Side-chain changes in a nanobody designed against an mRNA interferase

The target was an mRNA interferase from Bacillaceae, with the sequence: MRIKRGNIHYVNFSSNRGSSIQRGVRPALILQCDAGNKHSTTTTVIPISSKQKGLPMHVRIDKSDCKMGELECTSYVFCEQIRVVNQDDVHSKICVVHKNVLERIHTALMIHLGFKKNKEKKEKLATV

The starting nanobody, numbered sequentially like the target, was: QVQLQESGGGLVQAGGSLRLSCAASGSIFSIAGMGWYRQAPGKQRELLASISKNGIPMYADSVKDRFTISRDNAKNTVYLQINSLKPEDTAVYYCNSIARRDGGGYDIYWGQGTQVTVSS

The predicted pose of the binder on its target:
Amino acid sequence: MRIKRGNIHYVNFSSNRGSSIQRGVRPALILQCDAGNKHSTTTTVIPISSKQKGLPMHVRIDKSDCKMGELECTSYVFCEQIRVVNQDDVHSKICVVHKNVLERIHTALMIHLGFKKNKEKKEKLATV
Amino acid sequence: QVQLQESGGGLVQAGGSLRLSCAASGSIFSIAGMGWYRQAPGKQRELLASISKNGIPMYADSVKDRFTISRDNAKNTVYLQINSLKPEDTAVYYCNSIARRDGGGYDIYWGQGTQVTVSS
Repeated sequence: MRIKRGNIHYVNFSSNRGSSIQRGVRPALILQCDAGNKHSTTTTVIPISSKQKGLPMHVRIDKSDCKMGELECTSYVFCEQIRVVNQDDVHSKICVVHKNVLERIHTALMIHLGFKKNKEKKEKLATV
Repeated sequence: QVQLQESGGGLVQAGGSLRLSCAASGSIFSIAGMGWYRQAPGKQRELLASISKNGIPMYADSVKDRFTISRDNAKNTVYLQINSLKPEDTAVYYCNSIARRDGGGYDIYWGQGTQVTVSS
């Protein structure tokens, strides 16, 4: 199965699928469950950026968070930008993240969606 | 600004092997990774393997045991060794590159493809 939960791929976020040059490509993490990946033409992804913006639903990932492949630098999973893409827009695999990254993303999504309050942000600032 | 040329396809009997090549030219230092895909008639283009600029390979589960991606930095060329070929491997095989754009972001460049036909 080409598209698996926990893989990071380059994803084309533009509508220019048929072009020999595709712009608007960003790294993104596959979050959709593998049953969904197997039985759908779409998948659910979260874009990744090298820029830190400090929001509580942003999950930091380092090179050590990859169990296969590699990231070029410390990156941030922007969970508020979760979206559906066509599987045809999912391109080369960059890496596979450890399970603990997915657990942190689950928490960040619960904050984003309003199911969990951001009390942990106060505690994190107090200990730094 | 990246041009890709695939080669090495052809007609092969089931059980045979081929080595596909993808030569890159142009802005080669901007390339962050390259990948091999295939598209059979009436099917979607599927990713088979990719390789980072540091030589780290990744494979689709469906081909991990039979296909090997590698690269020759001196020739700016990426290879796909495809072994134990079956008639269902018949497809057009495409190479792409993911290149960093000046000012941030990435672009995808595609080759024109090379035909692989596996007879039984």

All structures and effects on binding described here came from computation rather than experiment.

The first trial examined Ile108Asn, which impaired predicted binding. Ile108, in the binder's CDR3, had rested against target Val25 and His91 and made a backbone-to-backbone hydrogen bond with Gln22. Asparagine stayed against His91 and hydrogen-bonded to it, but gave up the Val25 and Gln22 contacts. Elsewhere, binder Arg100 lost its salt bridge to target Glu72, and binder Tyr106 left target Tyr10. A polar amide was probably a poor substitute for hydrocarbon beside a valine, and the starting sequence remained the working design.

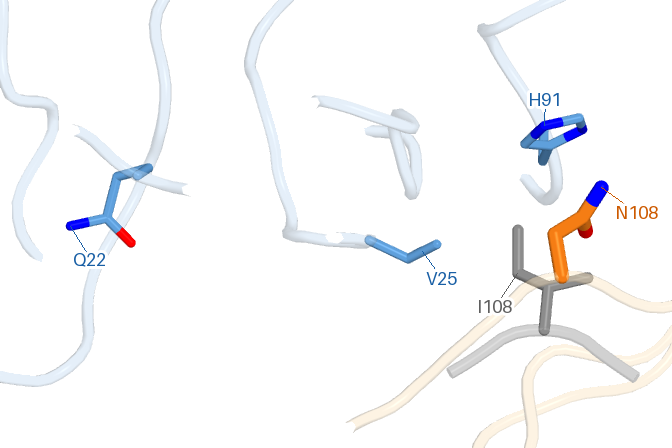
Ile108Asn beside target Gln22, Val25 and His91, with the old side chain in gray, the new one in orange and target residues in blue. Dashes in these pictures mark polar contacts in a single prediction; the text follows the consensus of the predictions, so the two can differ.

Under Gly104Asp, modelled binding to the target was better. The CDR3 glycine had made no lasting contact. Aspartate lay against target Ser49 and hydrogen-bonded to Ser49 and Ser50, including the Ser50 backbone. A carboxylate readily accepts hydrogen bonds from hydroxyls and backbone amides, which likely suited it to this polar patch. The change entered the working design.

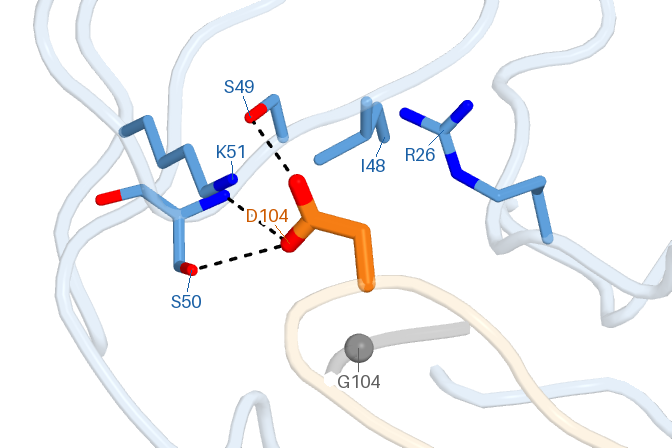
Gly104Asp near target Ser49, Ser50 and Lys51, with the old binder laid onto the new pose.

For the Asn54Arg variant, the predicted strength of binding stayed about the same. In CDR2, the asparagine's hydrogen bond to target Glu70 gave way to a salt bridge with that residue. The arginine also came close to the like charge of target Lys63, and binder Met58 lost touch with target Ile94. These costs may have cancelled the new attraction, and Asn54 was retained.

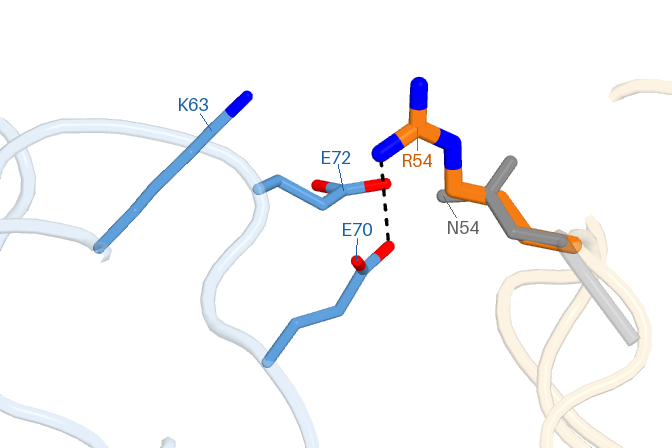
Asn54Arg with target Lys63, Glu70 and Glu72.

The binder was next changed by Tyr106Ile. What followed for predicted binding was severe impairment. The CDR3 tyrosine had lain against Tyr10, Val25 and Pro27 on the target's strands, while its backbone hydrogen-bonded to that of Val25. With isoleucine, the binder could not be placed reliably, so no new contacts could be described. A shorter, branched side chain presumably could not cover this surface as a flat ring had. Tyr106 stayed.

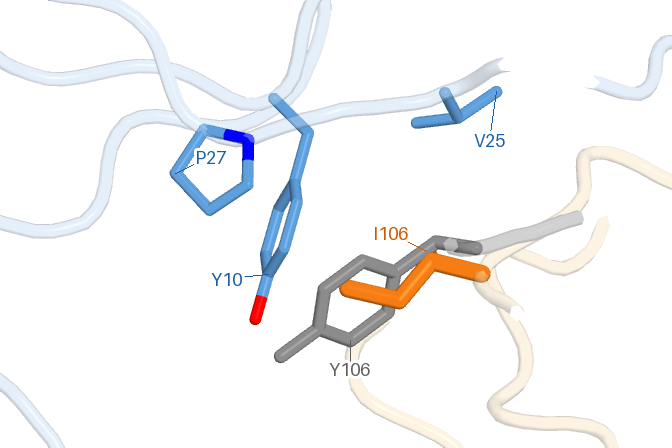
Tyr106Ile with target Tyr10, Val25 and Pro27.

With Lys53Asn/Asp104His/Asp107Gln/Ile108Leu, the modelled hold on the target loosened greatly. Asn53 lacked the lysine's salt bridge to target Glu72, and His104 made none of the aspartate's bonds to the serines. Gln107 only grazed target Val25, whereas Asp107 had formed a salt bridge with Arg23. Leu108 kept His91 but lost Gln22 and Val25. The binder also shifted on the target, and its Asn54 no longer bonded to Glu70. Removing complementary charges plausibly contributed, but the loss could not be assigned to any one change, and none was kept.

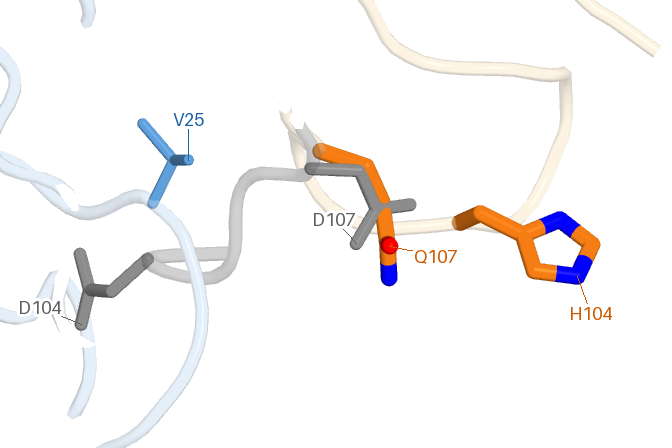
Asp104His and Asp107Gln with target Val25, the old binder laid onto the new pose.

The next trial examined Ile98Trp, which sharply impaired predicted binding. The isoleucine, in CDR3, had sat against target Tyr10. Tryptophan kept that contact, added a hydrogen bond to Tyr10 and reached Ser92. Some contacts appeared elsewhere, while binder Met58 left target Ile94 and binder Asp107 no longer lay against Arg23. The contacts did not readily explain so large a loss, although the bulky indole may have crowded the interface. Ile98 was retained.

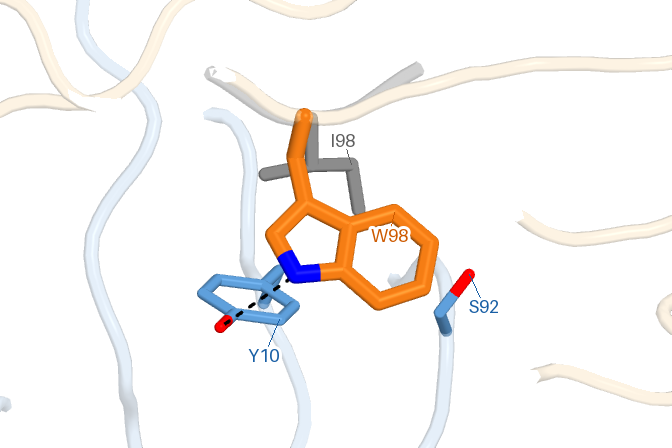
Ile98Trp with target Tyr10 and Ser92.

Under Ile56Leu/Arg101Tyr/Asp104Gly/Ile108Leu, computed binding was worse. Residue 56, in CDR2, exchanged target Glu70 for Lys93, and Tyr101 made no stable contact where arginine had brushed Arg23 and Gly24. Gly104 gave up the bonds to the serines. Leu108 touched Gln22 and His91 and kept the backbone bond, but lost Val25. The binder again shifted position. Reversing the beneficial Gly104Asp probably accounted for part of the decline, though the other changes could also have contributed. The working design was unchanged.

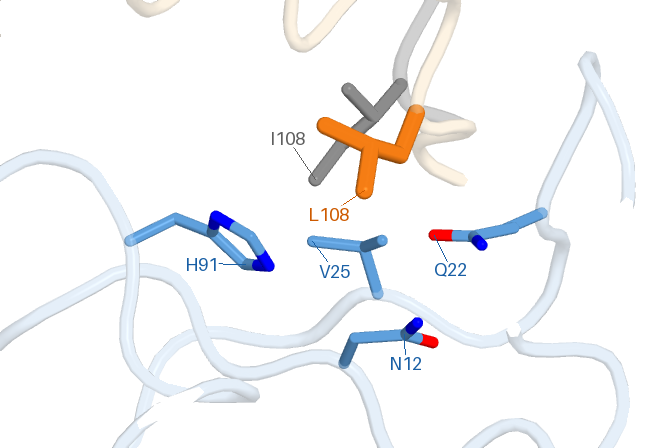
Ile108Leu with target Asn12, Gln22, Val25 and His91.

For the Asp104Trp variant, the predicted strength of binding fell. Tryptophan leaned on target Lys51 but made none of the hydrogen bonds to Ser49 and Ser50, and binder Met58 lost contact with target Met68. This suggested that aspartate had helped through its polar bonds rather than simply by filling space. Asp104 was kept.

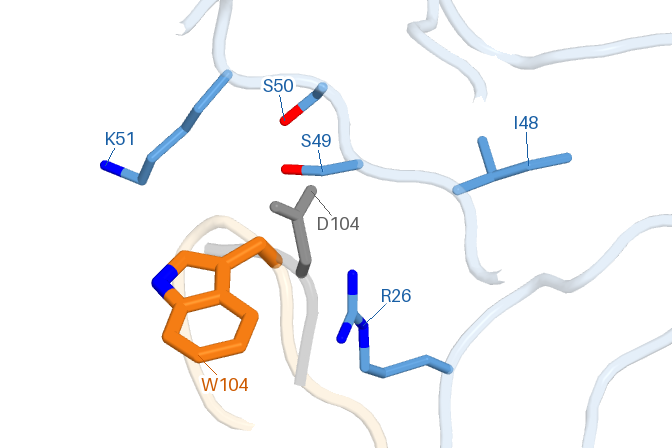
Asp104Trp near target Ser49, Ser50 and Lys51.

The binder was then changed by Ser50Glu/Tyr59Ile/Gly105Arg/Ile108Val. What followed for modelled binding was little net effect. In CDR2, Glu50 hydrogen-bonded to target Ser92, which the serine had only skimmed, while residue 59 made no firm contact in either form. Arg105, like the glycine, scarcely reached target Val25. Val108 preserved the isoleucine's contacts and also lay against Gln22. Elsewhere, the binder's framework Gln44 lost a hydrogen bond to target Asp88, and its Leu47 left Ser92. Gains and losses may have balanced, and the set was not adopted.

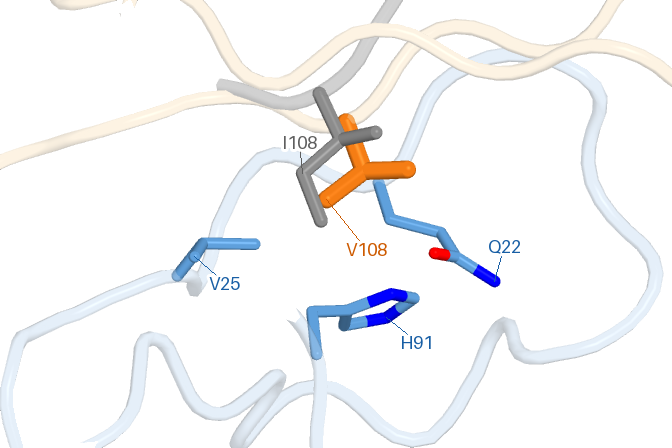
Ile108Val with target Gln22, Val25 and His91.

With Met58Phe, the predicted hold on the target tightened greatly. The CDR2 methionine had contacted target Met68, Lys93 and Ile94. Phenylalanine kept these and added Gly69, which binder Ile56 now also reached, although binder Leu47 left target Ser92. The broad, rigid ring probably fitted this largely nonpolar surface, including the lysine's hydrocarbon stem, better than a flexible methionine had. Phe58 joined Asp104 in the working design.

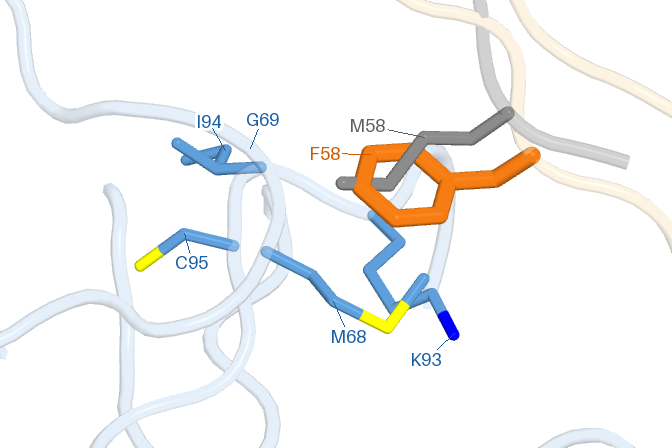
Met58Phe with target Met68, Gly69, Lys93, Ile94 and Cys95.

The following trial examined Tyr106Phe, which hardly moved predicted binding. Phenylalanine reproduced the contacts with target Tyr10, Val25 and Pro27 and the backbone bond to Val25. Taken with the isoleucine result, this implied that the aromatic ring mattered and its hydroxyl did not. The working design kept tyrosine.

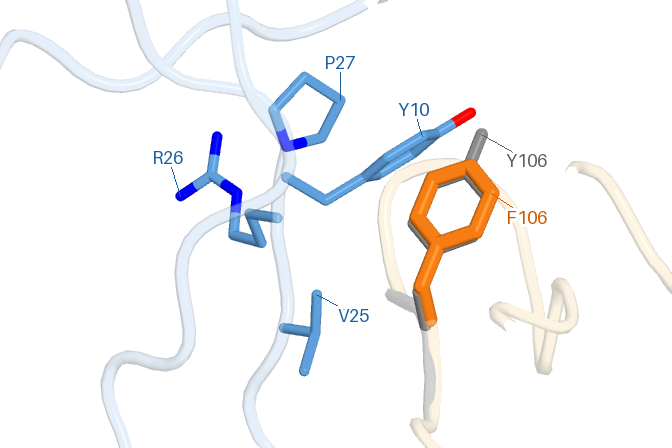
Tyr106Phe with target Tyr10, Val25, Arg26 and Pro27.

Under Gly33Val, computed binding was essentially unaffected. Valine gave this CDR1 position a contact with target Tyr10 that glycine had lacked, while binder Ser50 lost one with target Ser92. The small nonpolar addition appeared to be tolerated without a net gain, and it was not adopted.

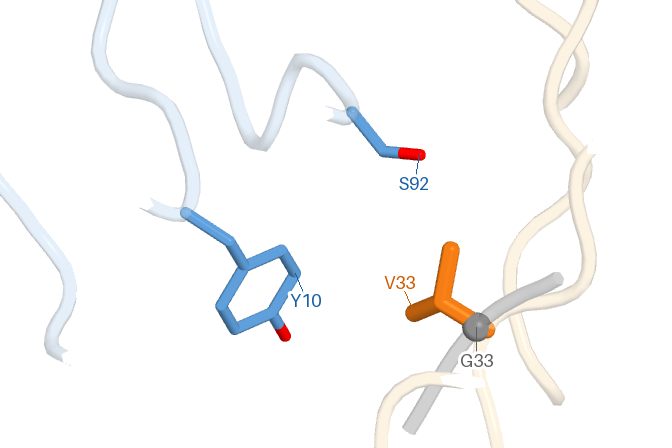
Gly33Val with target Tyr10 and Ser92.

For the Gly33Val/Ala99Val/Tyr106Phe/Ile108Met variant, the predicted strength of binding grew. Val33 again met target Tyr10, and Phe106 matched the tyrosine's contacts. Residue 99, in CDR3, had no persistent contact as alanine or valine. In the working design's model, Ile108 had touched only Val25 and His91; methionine kept both, lay against Gln22 and restored the backbone bond to it. Because Gly33Val and Tyr106Phe had each been neutral alone, the gain might have come from the longer, flexible Met108, an indirect effect of Val99, or the combination. All four changes entered the working design.

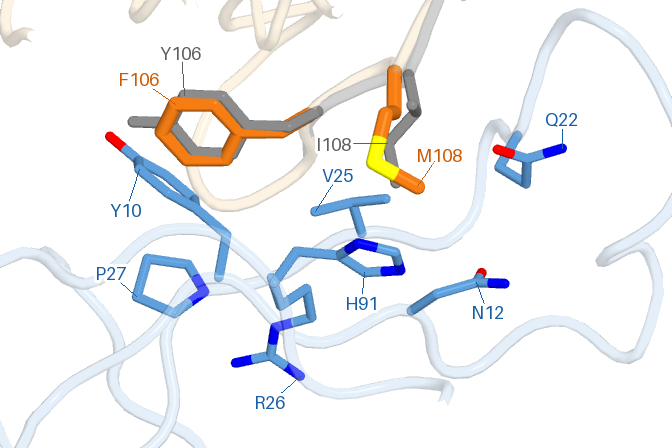
Tyr106Phe and Ile108Met with target Tyr10, Gln22, Val25, Pro27 and His91.

The binder was next changed by Asn96Lys. What followed for predicted binding was impairment. At the base of CDR3, the asparagine had been at the edge of contact with target Ser92, and lysine formed a hydrogen bond to it. The contacts did not explain the decline, though partly burying a charge without an acidic partner could have cost more than the bond returned. Asn96 was retained.

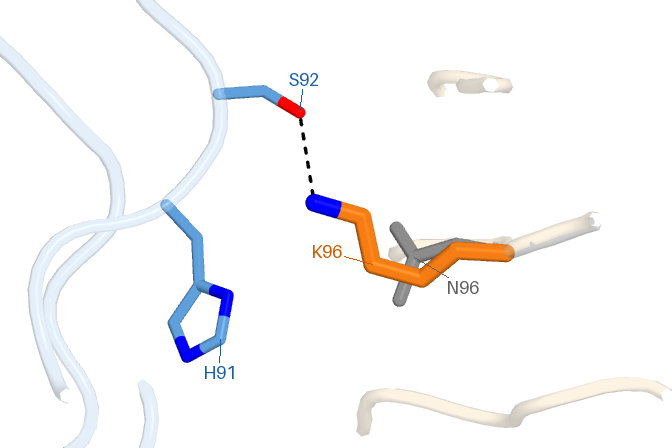
Asn96Lys with target His91 and Ser92.

With Tyr109Ala, the modelled hold on the target was about the same. The CDR3 tyrosine had rested on target Ile21, whereas alanine only brushed Ser20 and Ile21. Binder Gln1 came into contact with Ile21, and binder Asp107 no longer lay against target Arg23. The ring seemed to contribute little, or Gln1 compensated for its removal. The working design kept Tyr109.

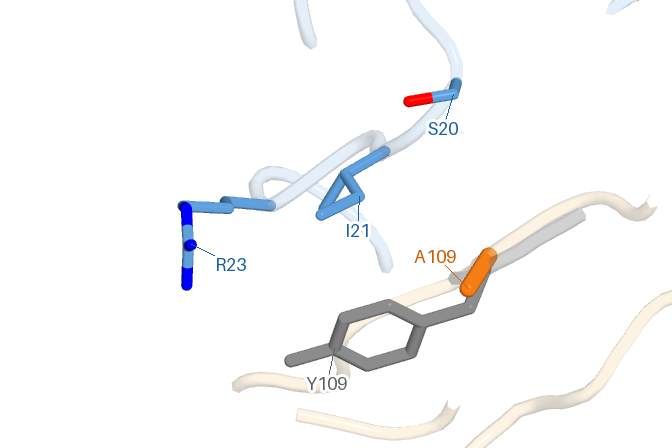
Tyr109Ala with target Ser20, Ile21 and Arg23.

The best design overall carried Gly33Val/Met58Phe/Ala99Val/Gly104Asp/Tyr106Phe/Ile108Met. It was predicted to bind far better than the starting nanobody, with a confidently modelled interface, and its sequence was: QVQLQESGGGLVQAGGSLRLSCAASGSIFSIAVMGWYRQAPGKQRELLASISKNGIPFYADSVKDRFTISRDNAKNTVYLQINSLKPEDTAVYYCNSIVRRDGDGFDMYWGQGTQVTVSS

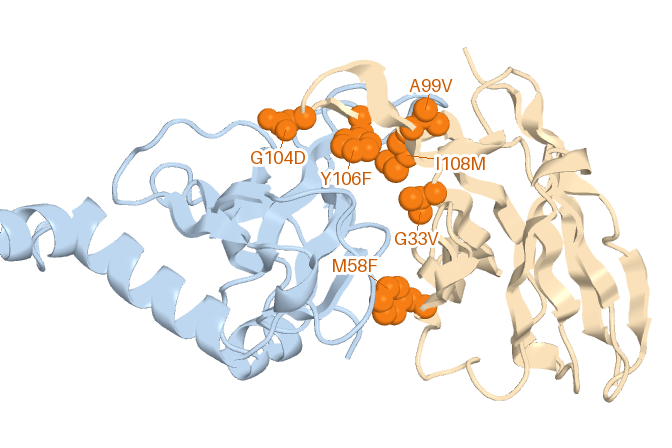
The final complex, with the target in pale blue, the binder in pale orange and side chains that differ from the start as orange spheres.

The predictions favored an aromatic ring at binder position 106, against target Tyr10, Val25 and Pro27, and phenylalanine at 58, against Met68, Gly69, Lys93 and Ile94. They also favored aspartate at 104, bonded to target Ser49 and Ser50, a moderately sized nonpolar residue at 98 beside Tyr10, and a nonpolar residue at 108 reaching both Val25 and His91. The best model further retained salt bridges from binder Lys53 and Arg100 to target Glu72 and from binder Asp107 to target Arg23, and a backbone bond from binder Trp110 to target Ser20, although none of these binder residues was changed alone. Positions 33, 54 and 109 tolerated the substitutions tried. The predictions disfavored isoleucine at 106, tryptophan at 98 or 104, asparagine at 108 and lysine at 96. An added hydrogen bond or salt bridge did not by itself ensure better predicted binding, and the improvements came where new side chains extended the interface while leaving its main contacts intact.